Designing a minibinder for an archaeal Lrp/AsnC family regulator

The starting design is a 91-residue minibinder that lays two helices and a short strand against an archaeal transcriptional regulator of the Lrp/AsnC family.

Target: MVIGFILISTAPAKEHDVFKSLMNVPEIVELHPLFGEYDLIAKIEARDFNTMGQIVVEKVRSIPGVIDTKTLTGIKFT

Starting binder: SKKRRREILQLLRRFQRATDMLLEMFLFLLEIKKNNEEIVVIDDDGDEEEEVDYADVLEEIMDLIENNFDQFFRRLIRILDDEDDDDDDDQ

This is the structural model for those sequences.
Amino acid sequence: MVIGFILISTAPAKEHDVFKSLMNVPEIVELHPLFGEYDLIAKIEARDFNTMGQIVVEKVRSIPGVIDTKTLTGIKFT
Amino acid sequence: SKKRRREILQLLRRFQRATDMLLEMFLFLLEIKKNNEEIVVIDDDGDEEEEVDYADVLEEIMDLIENNFDQFFRRLIRILDDEDDDDDDDQ
Repeated sequence: MVIGFILISTAPAKEHDVFKSLMNVPEIVELHPLFGEYDLIAKIEARDFNTMGQIVVEKVRSIPGVIDTKTLTGIKFT
Repeated sequence: SKKRRREILQLLRRFQRATDMLLEMFLFLLEIKKNNEEIVVIDDDGDEEEEVDYADVLEEIMDLIENNFDQFFRRLIRILDDEDDDDDDDQ
């Protein structure tokens, strides 16, 4: 199980629509609006790192209104 | 007014949730460093960014938290200014 945080920028006036669409993504375990450069932050849990990358591209960035994402996660050495 | 009180309380709850999440992310990054793990940043194309500098990522997160704080206070002040203008001057 791997944890990541996704920072999401949305097109103007699309924040609510994107939020609602993200609520349908089962791997997103927490989702909150922000007040700054990014419009939303999501906490994501995935089976492994490869699955996390697939979720970001296929389930988050595919949502109409998503302009930019940045995902932060960690990998153990060795 | 009752309307303003609800608006401020809703804004405060949103701010608390946002701040808690940003702090959780910050603490997660500190834990990665403490455990000798590597921070991974995934870009717009779904690719790992090369040569991620831990200090640069932390600085970016601190700037994000500051901006979130500043934008919250801007909204709060705007709500308070709107009420003051309406109540005191125009009715």

The binder's first helix lies across the target's sheet, near Phe5, Ile41 and Leu72. Its strand pairs with the target's Thr71 and Thr73, and both helices surround the target's loop residue Phe35. All structures and outcomes here come from prediction rather than measurement, so real binding may differ.

1. What does R14E+I39T+D44I do to the starting design? The binder's Arg14 rests on the target's Phe35, Ile39 grazes Thr73, and Asp44 hydrogen-bonds to Arg61 and Thr69 while lying near Asp68. Predicted binding is reduced. Glu14 still meets Phe35 and Thr39 makes little contact, while Ile44 leans on the target's Val56, Val57 and Arg61 without the hydrogen bonds. Losing those may matter, but the swaps cannot be judged separately.

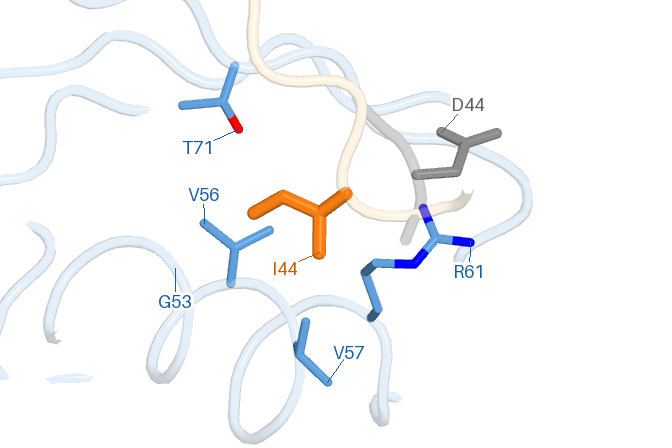
D44I near the target's Val56, Val57 and Arg61, with the old binder laid onto the new pose, the old side chain gray, the new one orange and target residues blue. Only one of the repeated predictions is pictured each time, with dashes for its possible hydrogen bonds; the discussion ignores those that don't recur across predictions.

2. The binder's Phe28 sits against the target's Ile3, Phe5 and Thr73; what follows from F28Y? Predicted binding is essentially unchanged, and the swap is not kept. Tyr28 holds the same contacts and hydrogen-bonds to the backbone of Ile3. That bond may only repay the cost of taking the hydroxyl out of water.

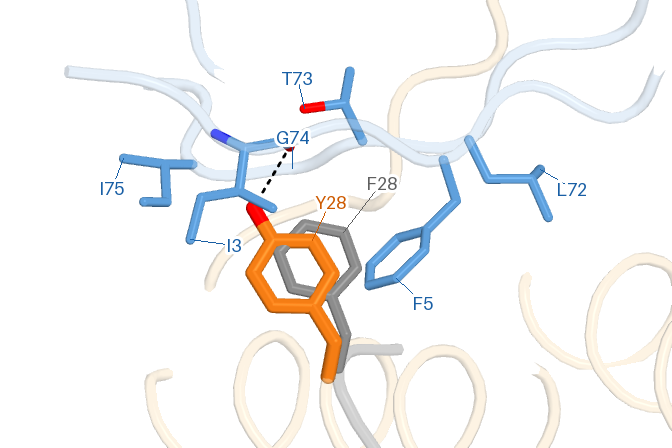
F28Y with the target's Ile3, Phe5 and Thr73.

3. How does D44S fare, given that the binder's Asp44 bonds to the target's Arg61 and Thr69 and sits close to Asp68? The design is predicted to bind more tightly and becomes the best design so far. Ser44 hydrogen-bonds to Asp68 and Thr69, including the latter's backbone. A small, neutral hydroxyl probably suits this spot because it replaces repulsion between two carboxylates with a hydrogen bond.

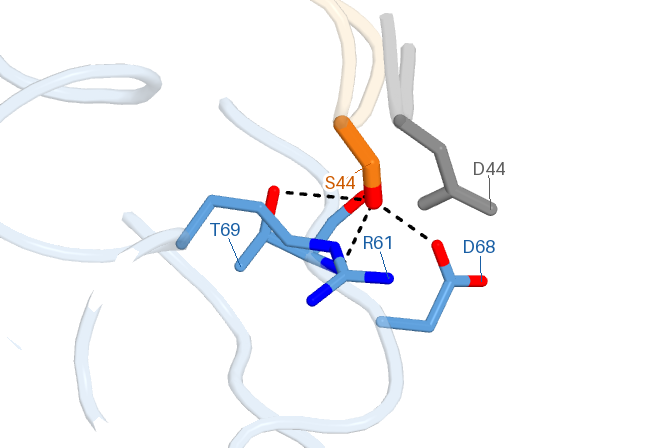
D44S with the target's Arg61, Asp68 and Thr69.

4. What happens with R14K+V40M+I42D? The binder's Arg14 touches the target's Phe35, Val40 touches Phe49, Thr73 and Ile75, and Ile42 touches Phe49, Met52 and Thr71. Computed binding goes down. Lys14 adds the target's Pro33, and the strands stay paired, but Met40 packs against Phe49 alone and Asp42 trades its nonpolar contacts for a salt bridge with Arg61. The thinner hydrophobic packing is a plausible cause.

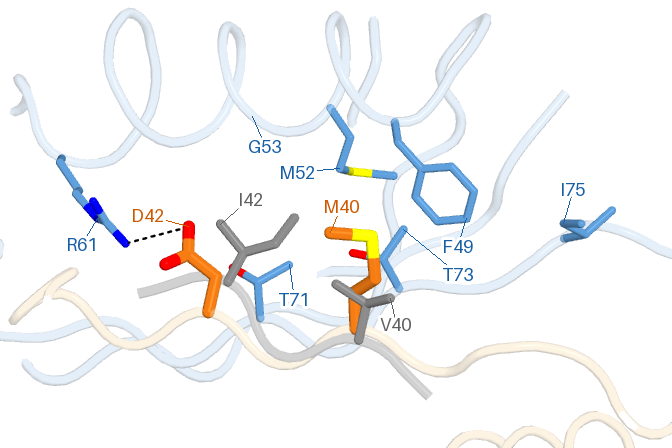
I42D and V40M near the target's Phe49, Met52, Arg61 and Ile75.

5. The binder's Leu22 meets the target's Leu34, Glu24 forms a salt bridge with Lys43 near Glu30, and Ile42 meets Phe49, Met52 and Thr71. Where does L22F+E24Q+I42L lead? Predicted binding stays about level, and the swaps are dropped. Phe22 still meets Leu34, Gln24 hydrogen-bonds to Glu30 and Lys43, and Leu42 keeps Phe49 and Thr71. Each may be a fair substitute, though gains and losses could also cancel.

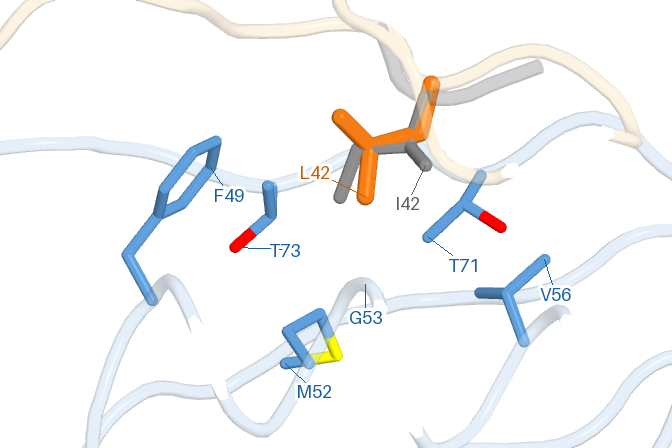
I42L with the target's Phe49, Met52 and Thr71.

6. What comes of M25R+I42F+S44V? The binder's Met25 lies on the target's Phe5, Ile41 and Leu72, Ile42 lies on Phe49, Met52 and Thr71, and Ser44 bonds to Asp68 and Thr69. The design is predicted to bind far more weakly. Arg25 bonds to the backbone of Phe5 but brings a charge into a hydrophobic patch. Phe42 reaches the target's Gly53 and Val56, and Val44 touches Asp68 without hydrogen bonding. The buried charge, the added bulk and the missing hydroxyl could each contribute.

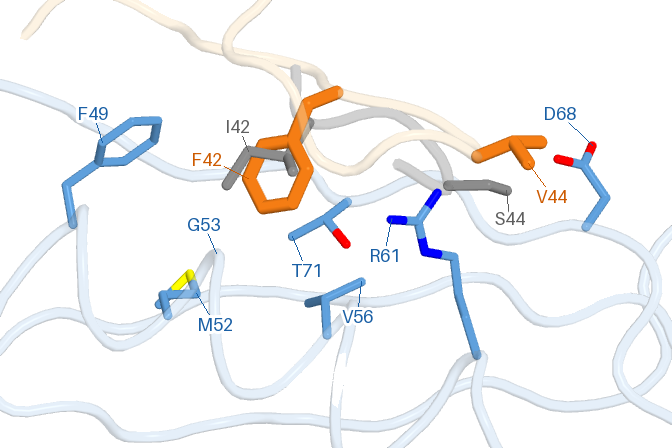
I42F and S44V near the target's Phe49, Gly53, Val56 and Asp68.

7. The binder's Phe15 contacts the target's Phe35, which Phe72 only brushes, while Val41 contacts the target's Lys70 and Leu72. What is the effect of F15I+V41M+F72L? Together the swaps are predicted to be harmful. Ile15 stays on Phe35 and Met41 adds Thr71, but the binder's new Leu72 has no lasting target contact. Removing two rings near Phe35, or a strand-favoring valine, may loosen the fit.

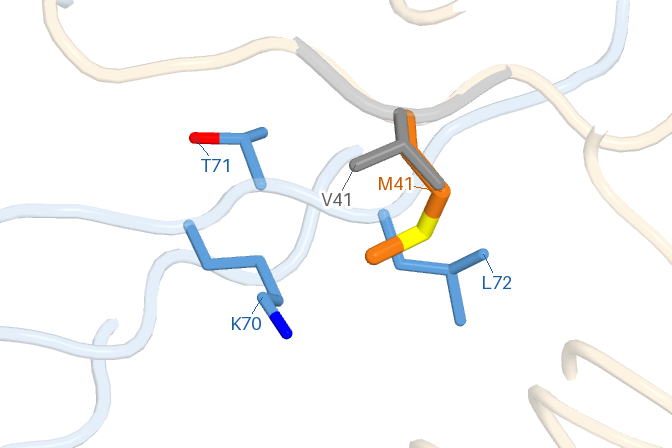
V41M with the target's Lys70, Thr71 and Leu72.

8. What does Q71N do where the binder's Gln71 rests on the target's Phe35? The swap is predicted to be harmless but brings no gain, so Gln71 stays. Asn71 keeps the contact and adds a hydrogen bond to the backbone of Phe35, which apparently counts for little here.

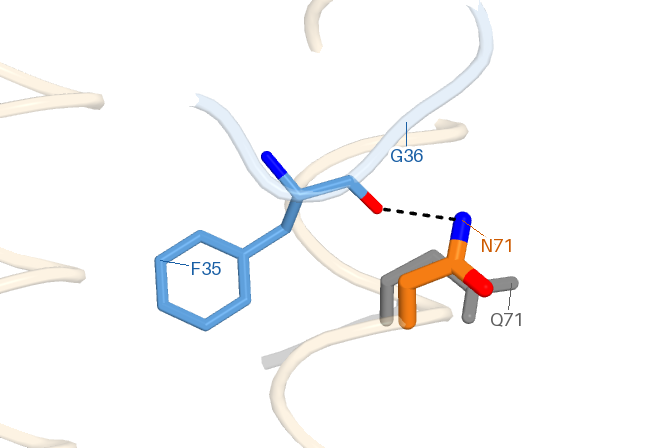
Q71N with the target's Phe35 and Gly36.

9. The binder's Ala18, in the first helix, nestles against the target's Leu34 and Phe35. How does A18P turn out? Predicted binding is reduced. Pro18 touches the target's Pro33 instead, and the binder's Arg14 loses Phe35. Proline lacks the backbone NH that a helix needs, so it probably distorts this stretch.

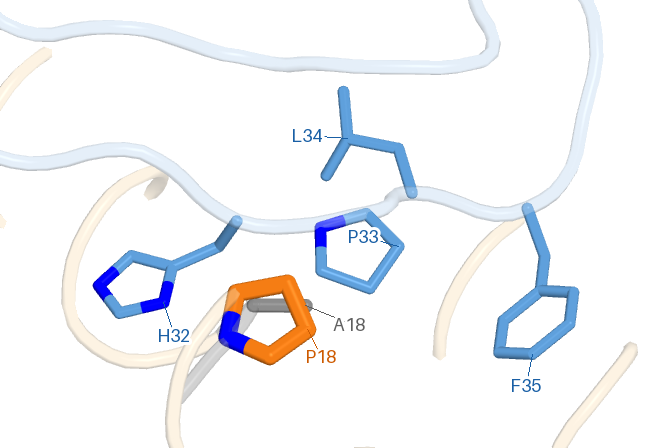
A18P with the target's Pro33, Leu34 and Phe35.

10. What about Q71M, another swap of the binder's glutamine beside the target's Phe35? Computed binding barely moves, and the swap is set aside. Met71 touches Phe35 and Gly36. With glutamine, asparagine and methionine faring alike, this position seems undemanding.

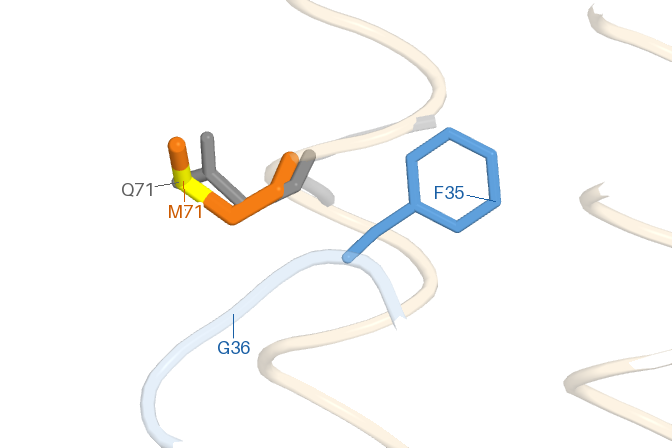
Q71M with the target's Phe35 and Gly36.

11. What results from R14K+M25L+E38P? The binder's Arg14 lies on the target's Phe35, Met25 lies on Phe5, Ile41 and Leu72, and Glu38 shares a backbone hydrogen bond with Ile75. Predicted binding is improved, and this is now the best design so far. Lys14 adds the target's Pro33, Leu25 keeps Phe5 and Leu72, and Pro38 gives up the bond and skims Thr73 and Gly74. The binder's Glu31 and Ile32 also gain the target's Phe77. Proline may stiffen the loop and leucine may steady the helix, but this step isolates none of the swaps.

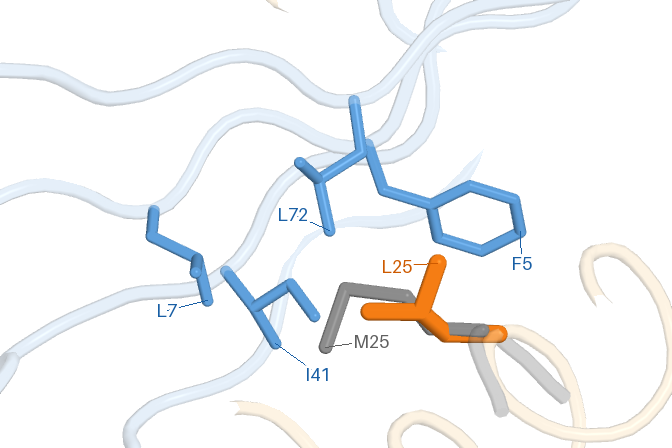
M25L with the target's Phe5, Ile41 and Leu72.

12. With the binder's Ala18 against the target's Leu34 and Phe35, what does A18S bring? Predicted binding is about the same, and alanine is retained. Ser18 keeps Leu34 but loses Phe35. Unlike proline, serine is probably tolerated because it preserves the helix's backbone hydrogen bonding.

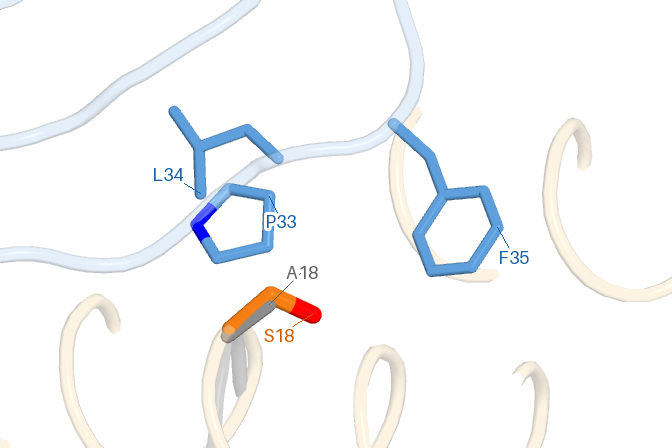
A18S with the target's Leu34 and Phe35.

13. The binder's Met21 spans the target's Phe5, Glu30, His32, Ile41, Ala42 and Lys43. What does M21L do? The design is predicted to bind more weakly. Leu21 no longer reaches Ala42 or Lys43, and the binder's Lys14, Phe28 and Ile39 also lose contacts. Methionine's long, flexible chain seems to fill this site better than a shorter, branched one.

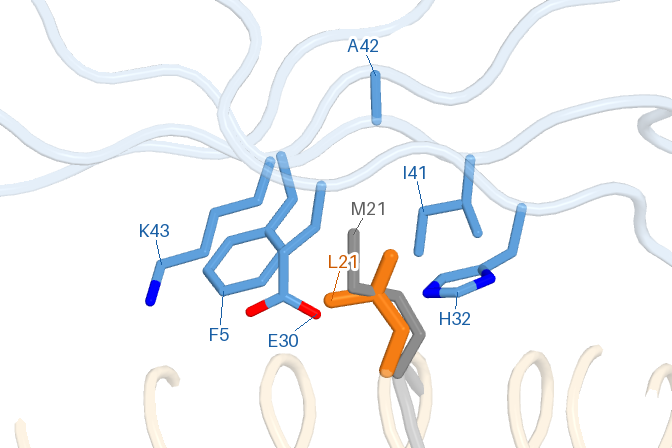
M21L with the target's Phe5, His32, Ala42 and Lys43.

14. How does M21L+V40M+R75E compare with the best design so far? Besides Met21's contacts on the target's sheet, the binder's Val40 meets the target's Phe49 and Thr73, and Arg75 meets Phe35. Computed binding goes down. Leu21 again misses Ala42 and Lys43, Met40 adds the target's Ile75, and Glu75 has no stable target contact. Since M21L is unfavorable alone, it may account for the drop, leaving the other swaps' effects uncertain.

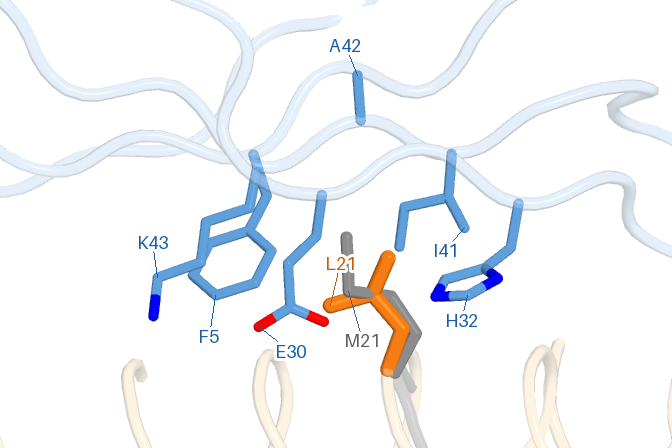
M21L with the target's Glu30, Ile41, Ala42 and Lys43.

15. The binder's Phe15 touches the target's Phe35, Ile42 touches Met52, Gly53 and Thr73, and Leu64 touches Leu7. What follows from F15L+I42D+L64E? Predicted binding is sharply reduced. Leu15 stays on Phe35, while Asp42 again exchanges packing for a salt bridge with Arg61. Glu64 leaves Leu7 and bonds to the backbone of the target's Gly36, Glu37 and Tyr38, close to Glu37's negative charge. The new polar contacts probably cannot make up for the lost hydrophobic ones.

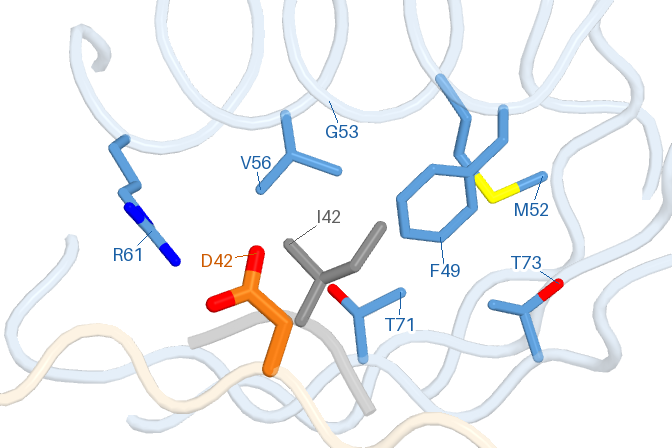
I42D with the target's Met52, Gly53, Arg61 and Thr73.

16. What does E48R do in a binder loop where Glu48 just grazes the target's Phe49? Predicted binding is effectively unchanged, and the swap is not adopted. Arg48 is equally peripheral, which likely explains why reversing the charge matters so little.

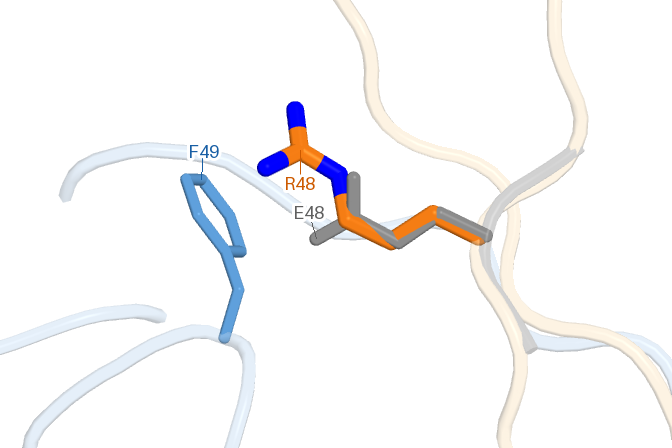
E48R with the target's Phe49.

The best design overall comes from step 11. It carries R14K+M25L+E38P+D44S and is predicted to bind more tightly than the start, with a confidently modelled interface.

Final binder: SKKRRREILQLLRKFQRATDMLLELFLFLLEIKKNNEPIVVIDSDGDEEEEVDYADVLEEIMDLIENNFDQFFRRLIRILDDEDDDDDDDQ

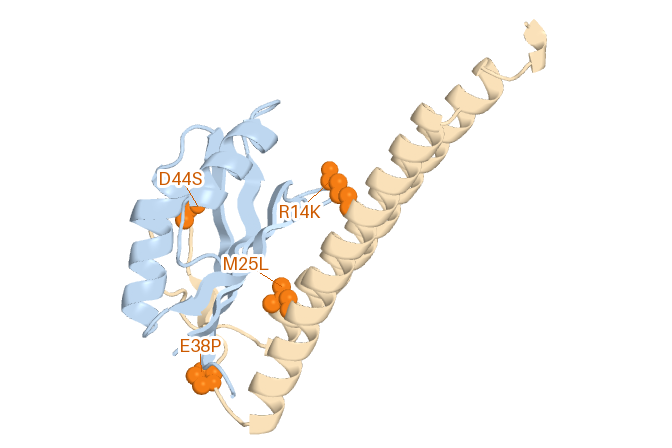
The whole final complex, with the target pale blue, the binder pale orange and the side chains that differ from the start as orange spheres.

The predictions favor a hydrophobic face on the binder's first helix: long, flexible Met21, nonpolar Leu25 and an aromatic residue at 28, all covering the target's sheet around Phe5. The target's Phe35 is enclosed by both helices, including the binder's Phe15, Ala18 and Phe72, while Leu64 covers the target's Leu7. The binder's strand pairs with the target's Thr71 and Thr73, with medium-sized aliphatic side chains at 40 to 42. At binder position 44, the predictions favor a small hydroxyl that bonds to the target's Asp68 and Thr69. Binder positions 48 and 71 tolerate the alternatives tried.

The clearest swaps to avoid, by prediction, are proline at binder position 18 and leucine at 21. Charges at 25, 42 or 64, an aromatic ring at 42 and nonpolar residues at 44 also look unfavorable, although they appear only in combined swaps. An extra hydrogen bond or salt bridge does not by itself promise better predicted binding, especially when it displaces hydrophobic packing.